# Side-chain swaps in a minibinder against phosphinothricin N-acetyltransferase

Phosphinothricin N-acetyltransferase is an enzyme that inactivates the herbicide phosphinothricin by acetylating it.

Target sequence, which may represent a single domain: MDTGFATFEKVVPSFEVWDASHLAVGRLVAVNGETILGWAALSPVSSRCVYGGVAEVSVYIGQGNRGQGVGKMLMQQLIFESEKAGLWTLQSGIFPENEGSVELHLKMGFRFIGKRERVGKRDNVWKDNLLFERRSTVVGVD

The site examined here combined strands, including those spanning Leu28 to Asn32 and Thr35 to Trp39, with neighboring helices and loops. The binder was a miniprotein of 74 residues, built largely from strands.

Starting binder sequence: MLEVLDLKKMKSNDSVPLPDNKIRIIFNEETKDGKIRQYVLDVKVHDDGSKEFLRAYILIVDKGKIIKKEKEKN

Structure prediction before any mutation:
């Protein structure tokens, strides 16, 4: 098991690495009692200070939990927390086949920026990525 | 009851590597009765750096013992 591939590519990041790659703000979980229905987090988009108020959105909703408004609740709270923390722009990259996420982002006030063609490779398949963005109307408006 | 919780208030965090490029992220919260509530998130990290949440669940732990199912009686 001790191969270069297994050491570098199959080692899952520690919590410290995951923690450092995600903002402390916007770490949200949607629950019903003791059941987790979905999760959201924010990560920085750039180390350049001029873009310090820009974050990338990650939102996950379990397949059996769709259609219950979970995505809307998570995104509403995520947007609120992001604005409270001084973030002025949220971005999302969405696979084109994830139509539910596209609909959710549009409903939540994100606008389509463009398709990034074959920008990722997943399981030996080149994947397009749809870039969505929401500019806050309350943060950074001066 | 459906609610959204802010995990940044959790007292301790941990992660466990899983096979096939997966990671288990654990957030711990001490409840008022002295037990530990664990929010467990299993995530797959794909080759393009994207993350796929596989499953998420809550465990109640008392003195190292999982007791979540012991509260199902109605």
């Amino acid at each position: 098991m001790d191969t270069g591939f297994a050491t570098f590519e199959k080692v899952v990041p520690s919590f410290e690495v995951w923690d450092a790659s995600h903002l402390a703000v916007g770490r949200l979980v949607a629950v019903n009692g003791e059941t987790i229905l979905g999760w959201a987090a924010l990560s920085p988009v750039s180390s350049r200070c001029v873009y310090g108020g820009v974050a990338e959105v990650s939102v996950y909703i379990g397949q059996g939990n769709r259609g219950q408004g979970v995505g809307k609740m998570l995104m509403q709270q995520l947007i609120f927390e992001s604005e409270k923390a001084g973030l002025w722009t949220l971005q999302s990259g969405i696979f084109p086949e994830n139509e539910g996420s596209v609909e959710l982002h549009l409903k939540m006030g994100f606008r389509f920026i463009g398709k990034r063609e074959r920008v990722g490779k997943r399981d030996n398949v080149w994947k397009d990525n749809l870039l969505f963005e929401r500019r806050s109307t309350v943060v950074g408006v001066d | 009851m459906l609610e959204v919780l802010d995990l940044k208030k959790m007292k301790s965090n941990d992660s466990v590597p899983l096979p096939d490029n997966k990671i288990r992220i654990i957030f711990n919260e001490e409840t008022k009765d002295g037990k530990i509530r664990q929010y467990v998130l299993d995530v797959k990290v794909h080759d393009d750096g994207s993350k796929e949440f596989l499953r998420a669940y809550i465990l109640i732990v008392d003195k190292g013992k999982i007791i979540k199912k012991e509260k199902e009686k109605n």

All structures and binding outcomes described here came from computational prediction, and none was measured. The starting design could not be placed reliably on the target. Each variant was made from the best design so far and compared with it.

## 1. Valine 4 to aspartate

The first swap changed valine 4 to aspartate in the binder's first strand, where no contacts could yet be assigned. Predicted affinity fell. The variant also lacked a reliable placement, so contacts offered no explanation, although aspartate generally suits a strand less well than valine does.

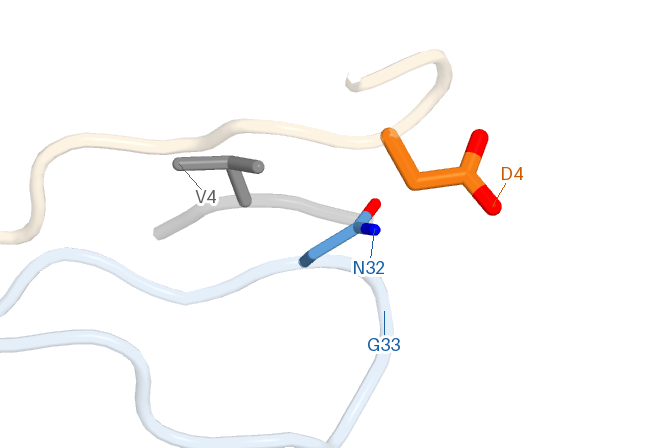
Valine 4 to aspartate, with the old binder laid onto the new pose, the old side chain in gray, the new one in orange, and target Asn32 and Gly33 in blue. Dashes in these pictures mark polar contacts in a single prediction; the discussion ignores those that don't recur across predictions.

## 2. Leucine 54 to arginine

In the fifth strand, changing leucine 54 to arginine put a positive charge at a position with no known partners. Computed binding stayed about level, and the binder's position remained uncertain.

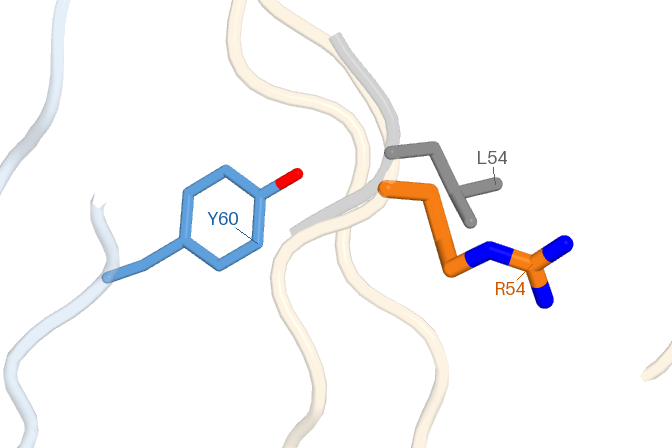
Leucine 54 to arginine, shown with target Tyr60.

## 3. Leucine 7 to phenylalanine and asparagine 13 to glycine

This variant combined leucine 7 to phenylalanine, in a loop, with asparagine 13 to glycine, in the second strand. Neither original residue had defined contacts. The pair was disfavored by the calculation, and no dependable complex emerged. Glycine may have loosened the strand, but its effect could not be separated from that of the new ring.

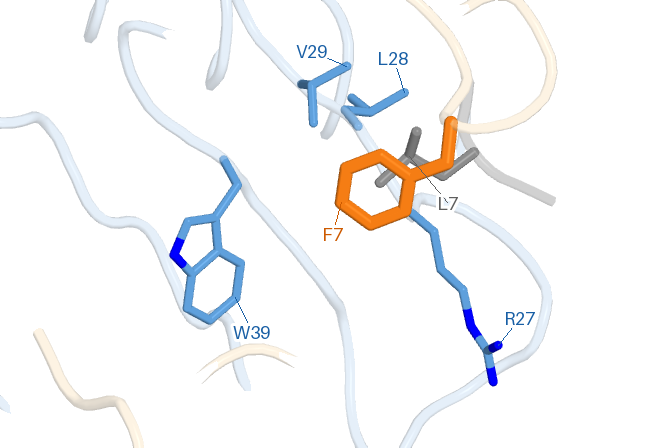
Leucine 7 to phenylalanine, with target Arg27, Leu28, Val29 and Trp39.

## 4. Proline 17 to lysine

Swapping proline 17 to lysine altered another second-strand residue whose contacts were unknown. Predicted affinity hardly moved. Lysine removed proline's restriction on the backbone, yet the binder still had no settled position.

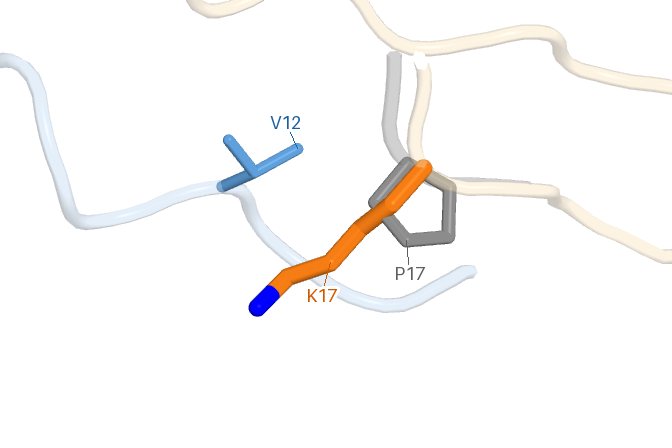
Proline 17 to lysine, shown with target Val12.

## 5. Leucine 54 to methionine

The swap of leucine 54 to methionine kept this fifth-strand position, still without assigned partners, hydrophobic. The calculation favored neither version, and the complex stayed unresolved. Together with the arginine result, this suggested that the position mattered little in the starting design.

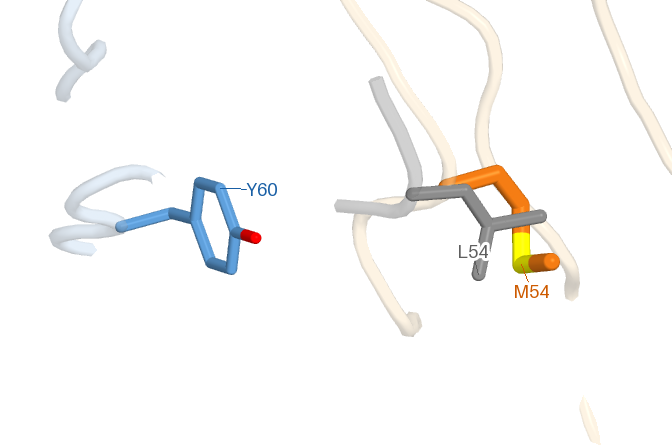
Leucine 54 to methionine, shown with target Tyr60.

## 6. Aspartate 14 to glutamate

Changing aspartate 14 to glutamate lengthened an acidic side chain of undetermined contacts in the second strand. It was expected neither to help nor to hurt binding, and the placement was again unreliable.

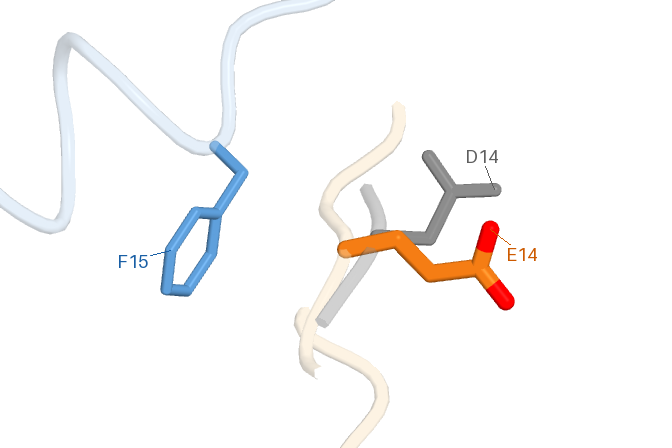
Aspartate 14 to glutamate, shown with target Phe15.

## 7. Glutamate 3 to leucine and asparagine 13 to isoleucine

Two polar residues without established partners became hydrophobic: glutamate 3 to leucine in the first strand, and asparagine 13 to isoleucine in the second. Computed binding went down. There was no trustworthy interface to explain why. Both variants that replaced Asn13 had fared worse, but each carried a second swap that could have been responsible.

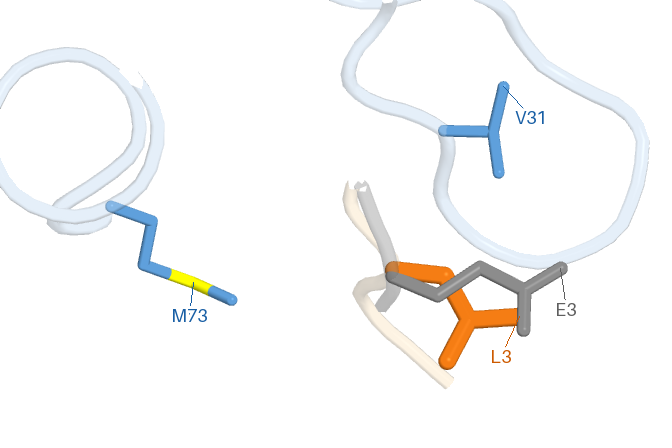
Glutamate 3 to leucine, with target Val31 and Met73.

## 8. Leucine 5 to tryptophan and leucine 54 to tyrosine

Aromatic rings entered the first and fifth strands through leucine 5 to tryptophan and leucine 54 to tyrosine. What either leucine touched was unknown. The combination was predicted to impair binding, so the starting design remained the best design so far. Excess bulk was a possible cause, though no credible complex was available to show it.

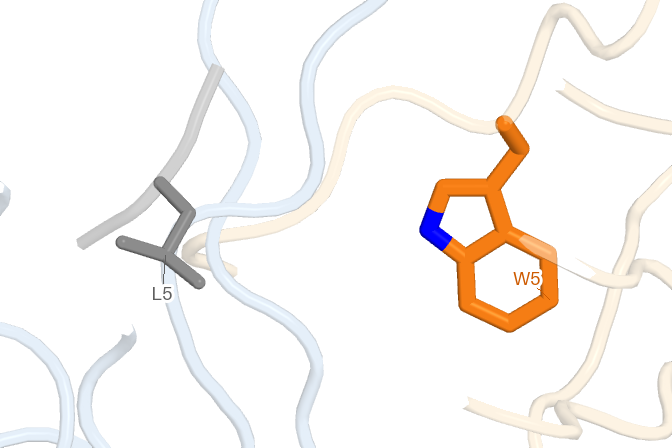
Leucine 5 to tryptophan, with the old binder laid onto the new pose and no target residue near enough to be drawn.

## 9. Leucine 41 to phenylalanine and valine 43 to phenylalanine

Aromatic rings entered the fourth strand through leucine 41 to phenylalanine and valine 43 to phenylalanine, again at positions without defined contacts. Predicted affinity rose, and both swaps were carried forward.

The binder now had a well-defined position, with both rings resting against target Trp39. Residues two apart on a strand point the same way, so the phenylalanines probably formed a continuous hydrophobic surface that met the broad tryptophan ring better than the smaller side chains could. Their individual shares were not isolated.

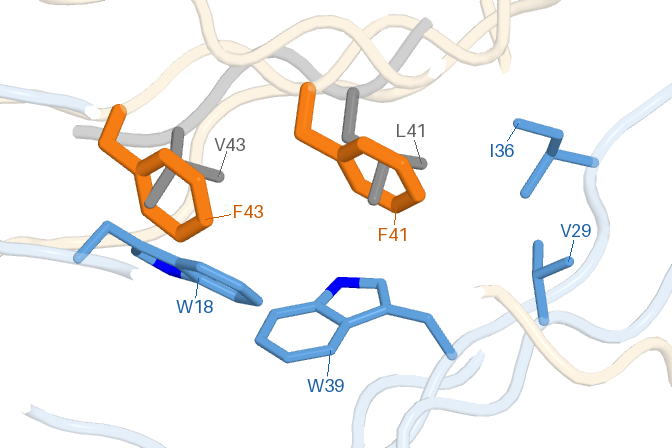
Leucine 41 to phenylalanine and valine 43 to phenylalanine, with target Trp18, Val29, Ile36 and Trp39.

## 10. Isoleucine 58 to tyrosine

The swap of isoleucine 58 to tyrosine replaced a fifth-strand residue that lay against target Glu34 and Ile36. Computed binding dropped sharply, and the binder could no longer be placed with confidence. The compact isoleucine presumably fitted a space that could not accommodate a long, rigid ring.

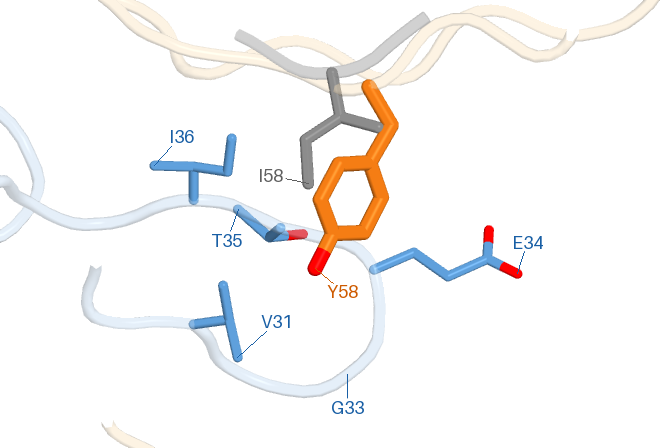
Isoleucine 58 to tyrosine, with target Val31 and Gly33 through Ile36.

## 11. Histidine 46 to glycine

Changing histidine 46 to glycine removed a fourth-strand side chain. The histidine had leaned on target Arg122 and formed hydrogen bonds with Arg122 and Asp123. Predicted affinity was essentially unchanged, and the swap was not kept.

Gly46 made no persistent contact, while binder Arg37 gained a hydrogen bond to the backbone of target Gly33. Either the histidine's interactions were worth little, as is common when water competes for polar groups, or the new bond offset their loss.

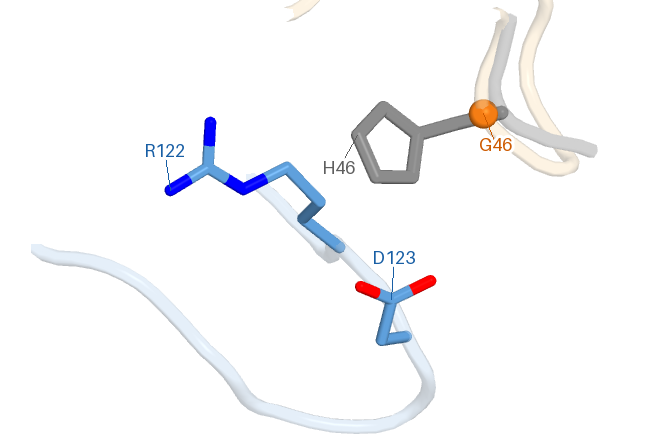
Histidine 46 to glycine, with target Arg122 and Asp123.

## 12. Phenylalanine 27 to glutamate and lysine 73 to glutamate

This variant paired phenylalanine 27 to glutamate, in the third strand, with lysine 73 to glutamate, in the terminal loop. Phe27 had nestled against target Phe15 and Trp18, whereas Lys73 only grazed Thr35. The calculation strongly disfavored the pair, and the defined binding arrangement was lost. Putting a charge against aromatic side chains was the likelier cause, although neither swap was tested alone.

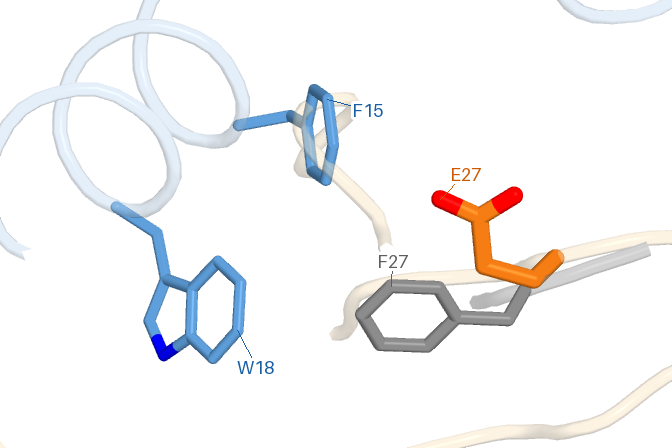
Phenylalanine 27 to glutamate, with the variant laid onto the earlier design's pose and target Phe15 and Trp18 drawn.

## 13. Leucine 2 to glycine

In the first strand, leucine 2 to glycine deleted a side chain that had contacted the helical target residues Val70 and Met73. Computed binding held roughly steady, and leucine was retained.

Gly2 only brushed target Val31, Asn32 and Met73, and binder Glu70 came close to the similarly charged target Glu34. Packing so near the end of the chain apparently contributed little.

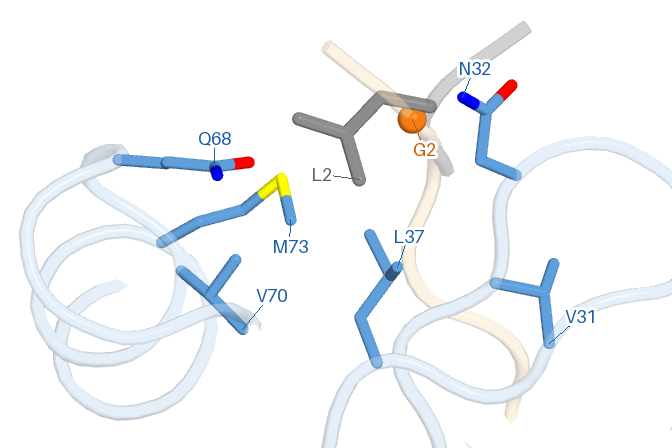
Leucine 2 to glycine, with target residues including Val31, Asn32, Val70 and Met73.

## 14. Alanine 56 to leucine

Swapping alanine 56 to leucine enlarged a fifth-strand residue that sat against target Ile36. Predicted affinity fell steeply, and no reliable complex remained. The two surfaces probably approached so closely here that leucine forced them apart, even though its hydrophobic character matched its partner.

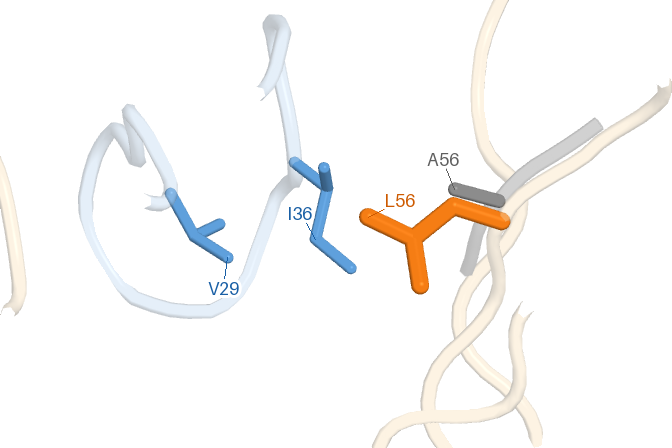
Alanine 56 to leucine, with target Val29 and Ile36.

## 15. Leucine 5 to methionine and alanine 56 to serine

Here leucine 5 to methionine accompanied alanine 56 to serine. In the first strand, Leu5 had touched target Val29 and Val31 and shared a backbone hydrogen bond with Val29, while Ala56 met Ile36. The pair made little difference to computed binding and was not adopted.

Met5 preserved the backbone bond and the Val31 contact but no longer packed against Val29, and Ser56 still met Ile36. Set beside the leucine result, this suggested that small size mattered more than hydrophobicity at position 56.

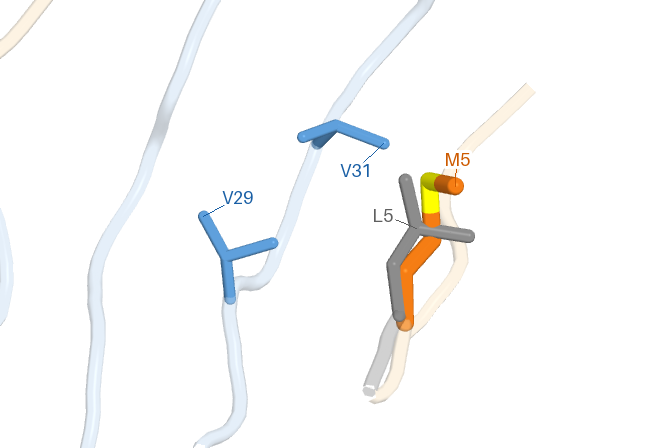
Leucine 5 to methionine, with target Val29 and Val31.

## 16. Lysine 51 to phenylalanine

The swap of lysine 51 to phenylalanine replaced a fifth-strand residue that made only glancing contact with target Arg122. It was predicted to improve binding greatly, and this variant became the best design so far.

Phe51 settled against the helical target residues Val17 and Trp18. Elsewhere, binder Phe43 reached Trp18, Ile58 reached Thr35, and Arg37 formed a hydrogen bond with the backbone of Gly33. The ring probably covered hydrophobic surface that a charged lysine suited poorly, and the additional contacts suggested that the whole binder sat more snugly.

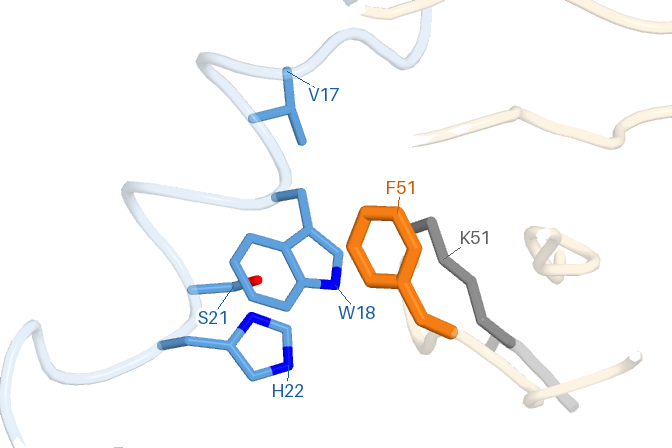
Lysine 51 to phenylalanine, with target Val17, Trp18, Ser21 and His22.

## 17. Glutamate 70 to serine and lysine 73 to leucine

Two loop residues changed together, glutamate 70 to serine and lysine 73 to leucine. Glu70 had formed a hydrogen bond with target Thr35, and Lys73 had lightly touched Tyr60, Gly62 and Gln63. Computed binding went up, and both swaps were carried forward.

Ser70 lost the hydrogen bond and only skimmed target Glu34 and Thr35, while Leu73 lodged against Leu37, Gly38 and Tyr60. The new hydrophobic packing was a plausible source of the gain, but removing a negative charge near Glu34 could also have contributed.

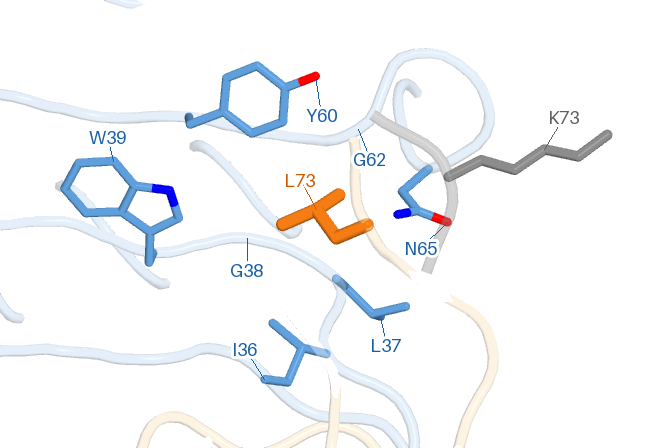
Lysine 73 to leucine, with target residues including Leu37, Gly38, Tyr60 and Gly62.

## 18. Glutamate 3 to lysine and asparagine 74 to glutamine

This variant joined glutamate 3 to lysine, in the first strand, with asparagine 74 to glutamine, at the chain's end. The original residues used their backbones to form hydrogen bonds with target Val31 and Tyr60, respectively. Predicted affinity stayed much the same, and neither swap was kept. Both bonds persisted, probably because they depended little on side-chain identity.

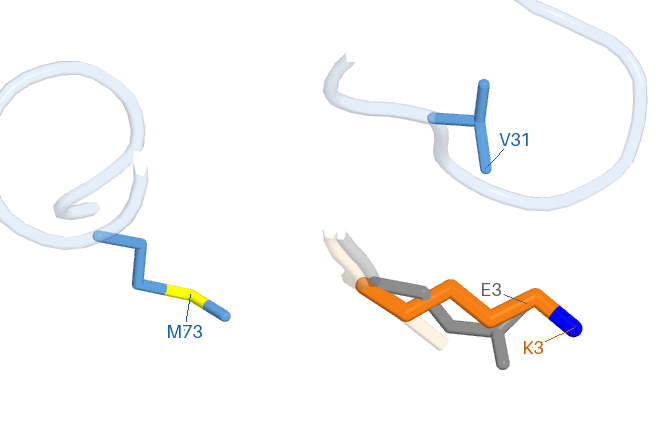
Glutamate 3 to lysine, with target Val31 and Met73.

## The resulting design and the target's preferences

Variant 17 was the best overall. It differed from the start by Phe41, Phe43, Phe51, Ser70 and Leu73, had a confidently modelled interface, and was predicted to bind far better.

Final binder sequence: MLEVLDLKKMKSNDSVPLPDNKIRIIFNEETKDGKIRQYVFDFKVHDDGSFEFLRAYILIVDKGKIIKKSKELN

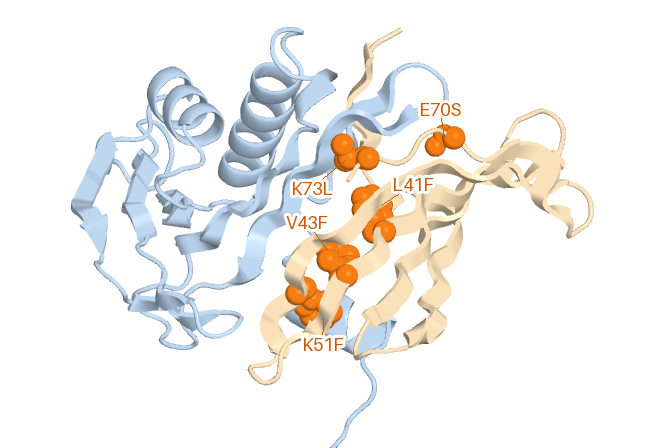
The whole final complex, with the target in pale blue, the binder in pale orange, and side chains that differ from the start as orange spheres.

The predictions chiefly favored aromatic side chains against the target's hydrophobic surface. Binder Phe41 and Phe43 met target Trp39, Phe51 met Val17 and Trp18, and Phe27 met Phe15 and Trp18. At the binder's tail, leucine at 73 together with serine at 70 was preferred to the original charged pair.

Backbone hydrogen bonds from binder residues 3, 5 and 7 to target Val31, Val29 and Arg27 aligned the chains in the final model. Alongside them, binder Val4 lay against target Leu28, Met73, Leu74 and Gln77, a largely nonpolar setting that may explain why aspartate was disfavored. The side chains at binder positions 2 and 46 appeared dispensable despite their contacts.

The calculations argued against acidic residues at position 4 and probably 27, and against added bulk opposite target Ile36. There they favored a close fit, with a small residue such as alanine or serine at position 56 and a compact hydrophobic one such as isoleucine at position 58.